# Mutating a nanobody against a DUF3572 protein

The starting design is a nanobody set against a DUF3572 domain-containing protein from Hyphomicrobiales.

Target sequence: MKDITRPTSRTAGATKSTPDAETLAVSALSFIASDPVLMPRFLAMSGIEASDIRRAAAEPGFLAGVLNFLLAHEPSLMAFCEATGSDPAQVGRAAQMLPGGDGSFDRST

Starting nanobody: QVQLVESGGALVQPGGSLRLSCAASGFLVRLWAMRWYRQAPGKEREWVAGMNWDPSDTSYEDSVKGRFTISRDDARNTVYLQMNSLKPEDTAVYYCNVKITSNYWGQGTQVTVSS

Numbering is sequential along each chain, not by an antibody scheme. All structures and outcomes are computed, not measured.

The nanobody's CDR1 lies against the target's helical Met45, Ser46 and Asn68. CDR2 reaches target Gln96 and the loop at Gly101, while CDR3 touches target Ala56. Each step mutates the nanobody and is compared with the baseline, the best design so far.

## 1. Asn52Lys

Asn52 in CDR2 packs against target Gly101 and hydrogen-bonds to its backbone. What is the effect of Asn52Lys on binding?

Prediction: Strongly unfavourable. No reliable pose emerges. Lysine is probably too long to replace a short amide held against the target's backbone.

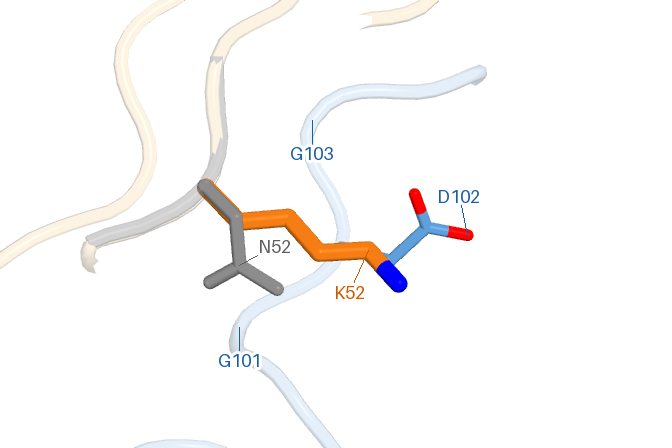
Asn52Lys overlaid on the baseline pose near target Gly101 to Gly103, with the old side chain gray, the new one orange and the target blue. Throughout, dashed lines are the polar contacts of just the one model drawn; only those that persist from model to model count as bonds in the text.

## 2. Leu31Met

Leu31 in CDR1 touches target Met45, Ser46 and Asn68. Is Leu31Met a help, a hindrance or neither?

Prediction: A help, and it becomes the baseline. Methionine keeps a backbone hydrogen bond to target Asn68 and adds contact with Phe69. Its flexible, unbranched chain likely reaches further between the helices.

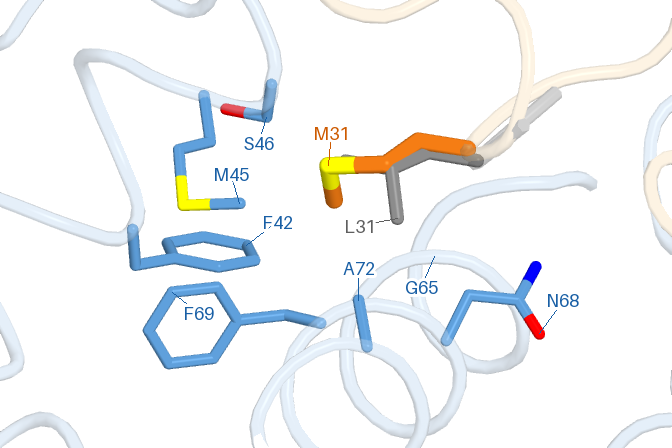
Leu31Met with target Met45, Ser46, Asn68 and Phe69.

## 3. Gly50Ser

Gly50 in CDR2 only grazes target Gly103. How does Gly50Ser fare?

Prediction: About equally, so the baseline stays. Serine also just grazes that residue, apparently fitting without adding anything.

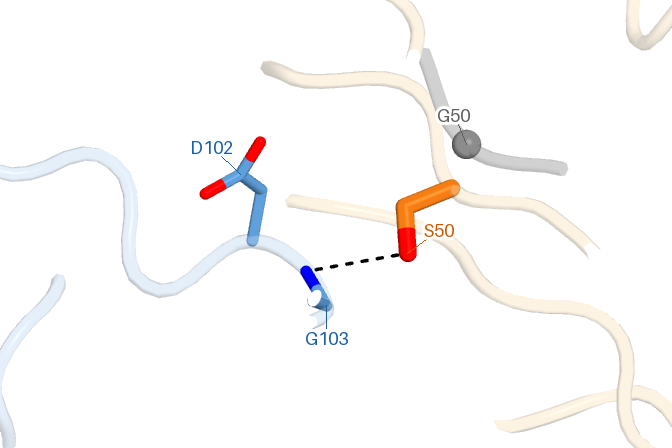
Gly50Ser beside target Asp102 and Gly103.

## 4. Leu28Pro + Arg30Leu + Ser59Asn

Leu28 makes a backbone-to-backbone hydrogen bond with target Met45, Arg30 touches target Ala72, and Ser59 bonds to the backbone of target Ser104. Which way do these mutations move binding?

Prediction: Sharply downward, with no dependable pose. Proline lacks a backbone NH and could disrupt the pairing with target Met45, though no mutation is isolated.

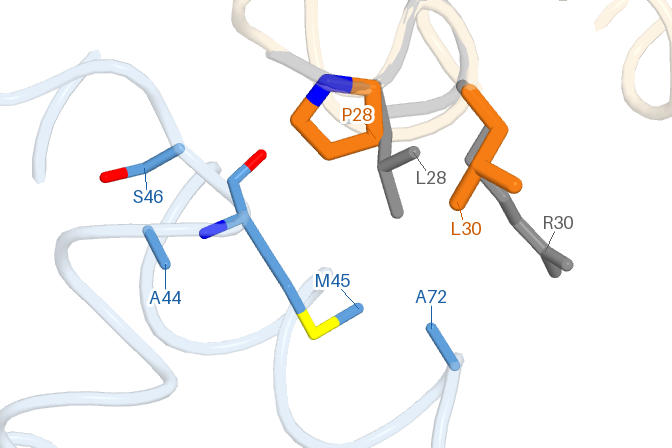
Leu28Pro and Arg30Leu overlaid on the baseline pose near target Met45 and Ala72.

## 5. Trp32Phe

Trp32 in CDR1 hydrogen-bonds to the backbone of target Ser46 and packs against it, Ile48, Phe62 and Gly65. What effect does Trp32Phe have?

Prediction: Unfavourable. Only the packing against target Ser46 survives here. The smaller ring has no NH to donate, which probably explains the loss.

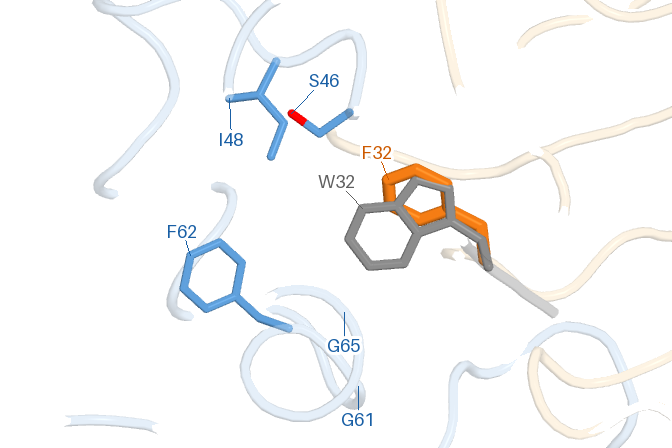
Trp32Phe among target Ser46, Ile48, Phe62 and Gly65.

## 6. Leu28Val + Trp53Gln + Ser59Asp

Leu28 pairs with target Met45, Trp53 rests on target Asn68 and Ala95, and Ser59 bonds to target Ser104. What is the verdict on these mutations?

Prediction: A large help, and all three carry forward. Val28 keeps the pairing, Gln53 hydrogen-bonds to the backbones of target Gly61 and Gly101, and Asp59 forms a salt bridge with target Arg107. Either polar gain could be responsible.

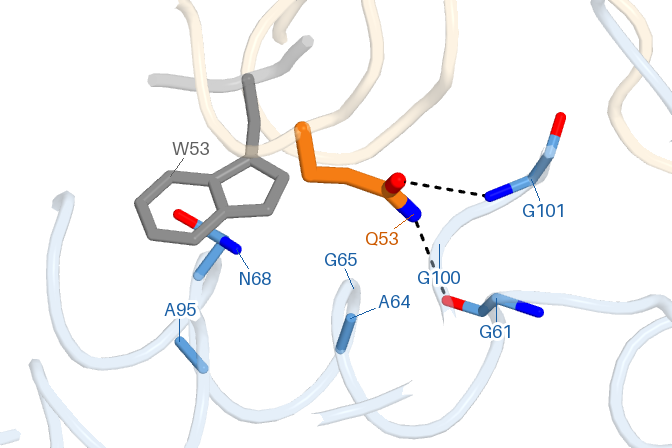
Trp53Gln with target Gly61, Asn68, Ala95 and Gly101.

## 7. Gly26Thr + Asp57Tyr + Thr101Pro

Gly26 skims target Ala44 and Gly47, Asp57 has no lasting contact, and Thr101 packs against target Asp52, Arg55 and Ala56. How does this variant fare?

Prediction: Worse. Thr26 bonds to the backbone of target Met45, Tyr57 finds no steady partner, and Pro101 trades target Asp52 for Glu59. The pose shifts and Phe27 takes over Val28's backbone pairing, perhaps a poorer alignment of CDR1.

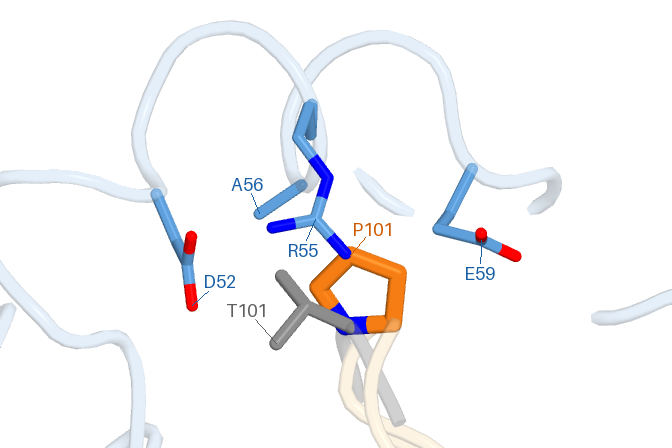
Thr101Pro with target Asp52, Arg55, Ala56 and Glu59.

## 8. Ile100Gln

Ile100 in CDR3 lies on target Gly47 and Ile48. In which direction does Ile100Gln send binding?

Prediction: Steeply downward. Glutamine bonds to the backbone of target Ser46, but the packing disappears and Arg30 loses contacts too. One hydrogen bond seemingly cannot replace the hydrophobic fit.

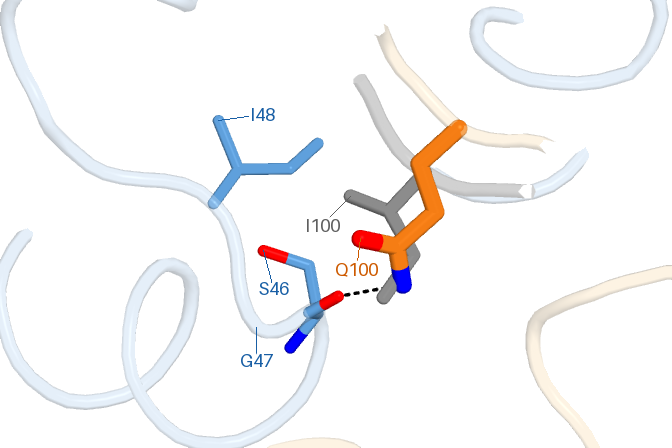
Ile100Gln beside target Ser46, Gly47 and Ile48.

## 9. Arg30Gly + Asn52Asp + Thr101Ser

Arg30 bonds to target Asn68, Asn52 holds target Gly100 and Gly101, and Thr101 meets target Asp52, Arg55 and Ala56. How do these mutations affect binding?

Prediction: Very unfavourably, leaving no credible pose. Aspartate at binder position 52 lacks asparagine's hydrogen-bond donor, one possible cause among three changes.

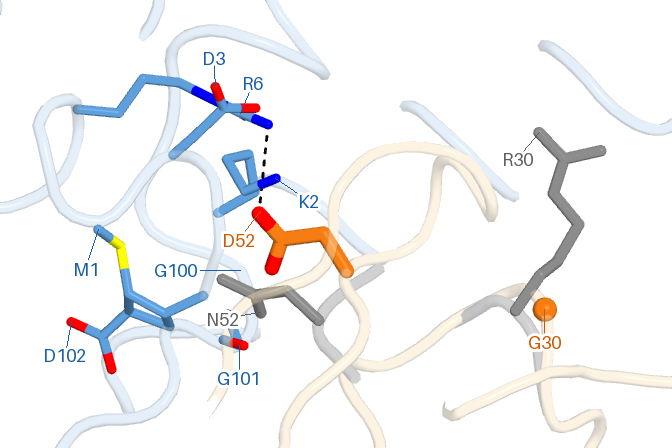
Asn52Asp and Arg30Gly, with target residues including Gly100, Gly101 and Asp102.

## 10. Arg30Lys + Asp54Asn + Ile100Gln

Arg30 contacts target Asn68, Leu71 and Ala72, Asp54 brushes target Gln96, and Ile100 covers target Gly47 and Ile48. Do these mutations help or hinder?

Prediction: A major hindrance. Lys30 keeps only target Ala72, Asn54 stays marginal, and Gln100 again swaps packing for a bond to target Ser46. Step 8 suggests Ile100Gln alone could account for this.

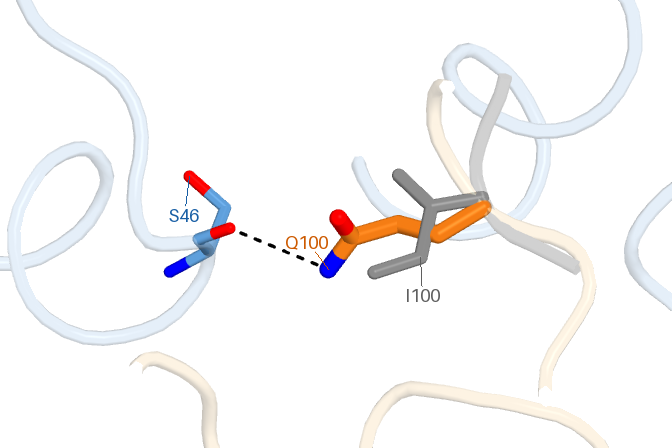
Ile100Gln near target Ser46, with the old binder overlaid on the new pose.

## 11. Arg35Lys

Arg35 makes glancing contact with target Gly103 and Phe105. How does Arg35Lys compare with the baseline?

Prediction: It fares about equally and is not kept. Lysine packs against target Gly103, and either long, positive side chain seems to serve beside this loop.

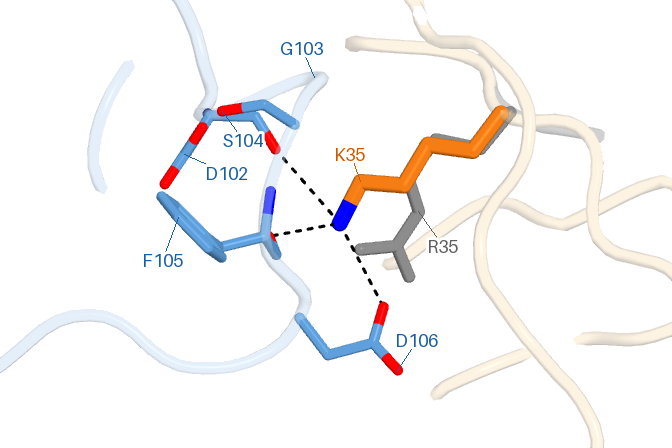
Arg35Lys along the target loop from Asp102 to Asp106.

## 12. Arg30Asn

Arg30 hydrogen-bonds to target Asn68 and packs against Leu71 and Ala72. Which way does binding go with Arg30Asn?

Prediction: Downward. Only a backbone bond to target Asn68 remains, and the lost packing may matter when nothing compensates.

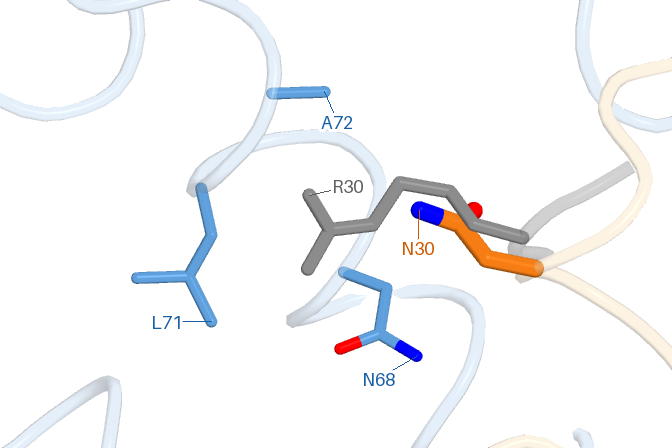
Arg30Asn near target Asn68, Leu71 and Ala72.

## 13. Asn52Phe + Asp59Ser + Thr101Tyr

Asn52 bonds to target Gly101, Asp59 pairs with target Arg107, and Thr101 sits against the target helix at Arg55. What is the effect of these mutations?

Prediction: Highly unfavourable, with no trustworthy pose. Two large rings may crowd the interface, and serine cannot form the salt bridge, but their shares are unknown.

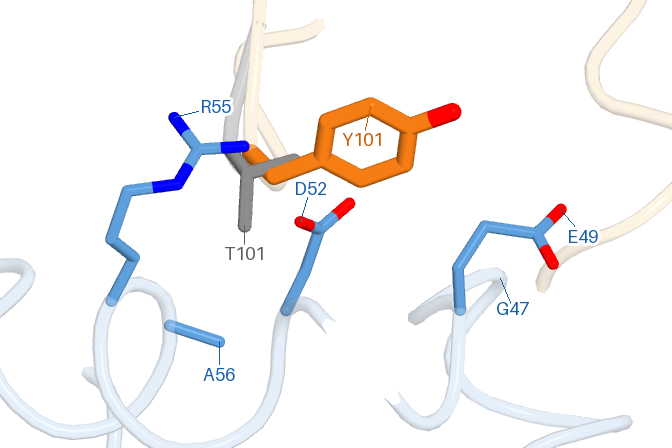
Thr101Tyr overlaid on the baseline pose near target Asp52, Arg55 and Ala56.

## 14. Arg35Ala

Arg35 lightly touches target Gly103 and Phe105. What is the verdict on Arg35Ala?

Prediction: A hindrance, although alanine packs against target Phe105. Since lysine is tolerated, length or positive charge near the target's Asp102 and Asp106 may count.

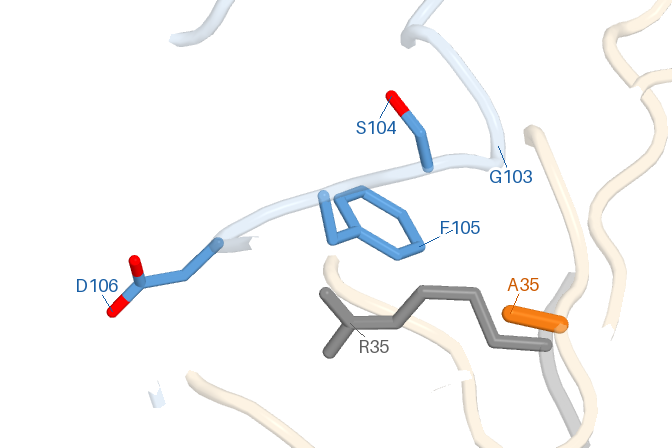
Arg35Ala beside target Gly103 to Asp106.

## 15. Arg30Tyr

Arg30 spans target Asn68, Leu71 and Ala72. How does Arg30Tyr fare?

Prediction: Better, making it the baseline. Tyr30 packs against target Asn68 and Ala72, with a backbone bond to Asn68. The pose shifts and Gln53 gains contacts with target Gly61, Ala64 and Asn68, so the benefit may be partly indirect.

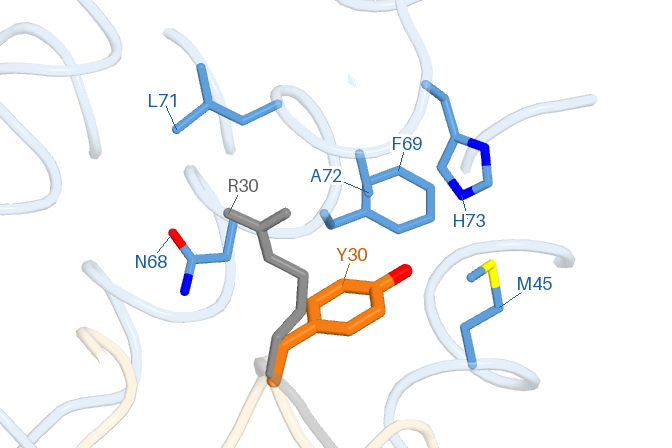
Arg30Tyr with target Asn68, Leu71 and Ala72.

## 16. Tyr30Lys

Tyr30 lies against target Asn68 and Ala72. In which direction does Tyr30Lys move binding?

Prediction: Far downward. Lysine keeps the backbone bond and touches target Ala72, but Gln53 loses its packing on target Gly61 and Ala64, and Ala33 leaves target Gly101. These wider losses may explain the drop.

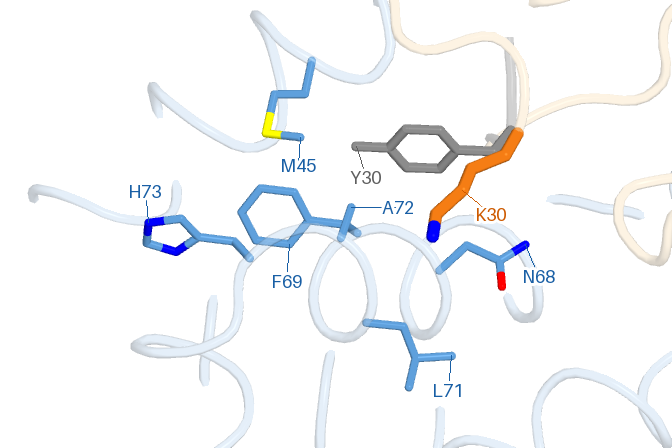
Tyr30Lys with target Asn68, Phe69 and Ala72.

## 17. Val28Leu + Tyr30Ala + Asp59Asn

Val28 pairs with target Met45, Tyr30 covers target Asn68 and Ala72, and Asp59 now hardly reaches target Arg107. What effect do these mutations have?

Prediction: Favourable, and all three are kept. Leu28 and Ala30 preserve the backbone bonds, Asn59 packs against target Ser104, and Asn52 gains a bond to the backbone of target Gly103. A closer hold on that loop may offset the lost ring, but no single mutation can be credited.

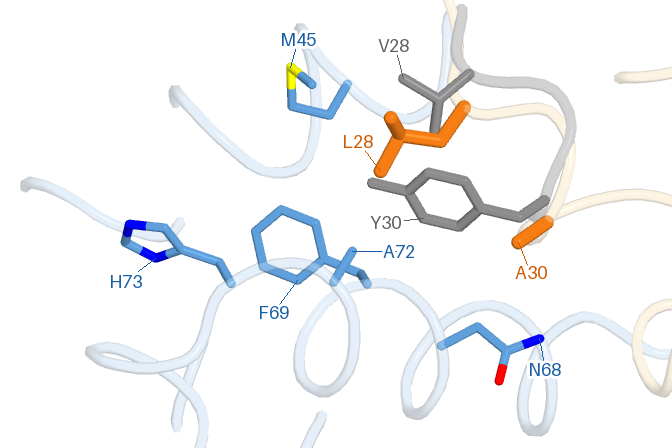
Tyr30Ala and Val28Leu near target Met45, Asn68 and Ala72.

## 18. Gly50Gln

Gly50 is only just in contact with target Gly103. Is Gly50Gln a help, a hindrance or neither?

Prediction: A hindrance, so the baseline stands. Glutamine bonds to the backbone of target Asp102, but framework Trp47 loses its hold on target Gly103 and Ser104. There is apparently room for serine but not for something this long.

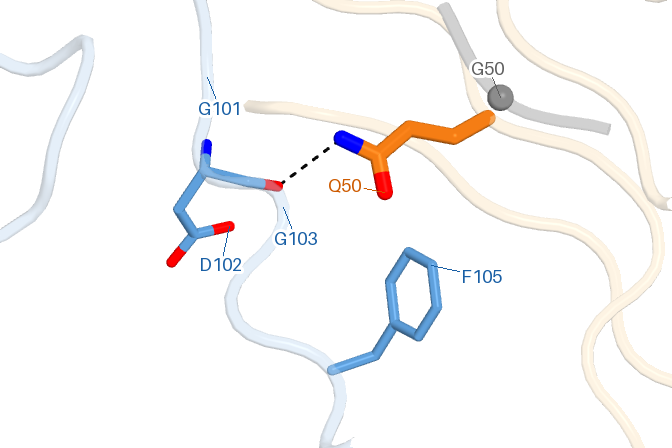
Gly50Gln along target Gly101, Asp102, Gly103 and Phe105.

## What this target wants

The best design comes from step 17 and carries Arg30Ala + Leu31Met + Trp53Gln + Ser59Asn. It is predicted to bind far better than the start, with a confidently modelled interface.

Final nanobody: QVQLVESGGALVQPGGSLRLSCAASGFLVAMWAMRWYRQAPGKEREWVAGMNQDPSDTNYEDSVKGRFTISRDDARNTVYLQMNSLKPEDTAVYYCNVKITSNYWGQGTQVTVSS

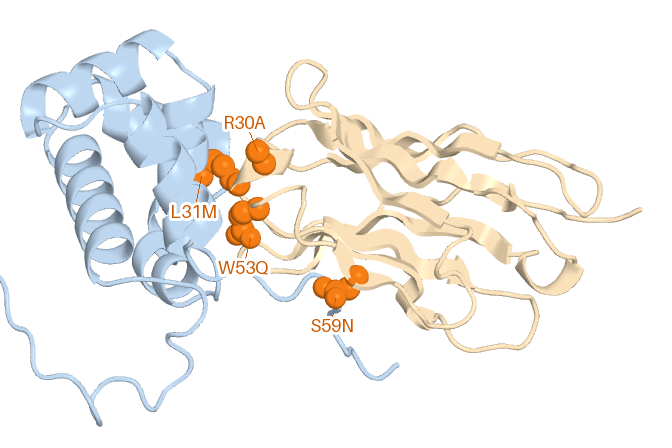
The final complex, with the target pale blue, the binder pale orange and side chains that differ from the start as orange spheres.

Around the target's helices, the predictions favor hydrophobic packing anchored by backbone hydrogen bonds. Binder Leu28 pairs with target Met45, and Met31 fits among target Phe42, Ser46, Gly65 and Phe69. Binder Trp32 supplies both a large ring and a donor to target Ser46, while Ile100 covers target Gly47 and Ile48.

Along the target's glycine-rich loop, they favor amides that bond to exposed backbone: binder Asn52 and, on evidence from a combined step, Gln53. Binder position 35 suits a long, positive side chain and position 50 a small one. Position 30 follows no simple size rule, since tyrosine improves the prediction alone and alanine appears in the best combination.

The predictions argue against replacing binder Asn52, shrinking Trp32 or Arg35, putting lysine or asparagine at position 30, and gaining a glutamine hydrogen bond at position 50 or 100 at the cost of existing packing.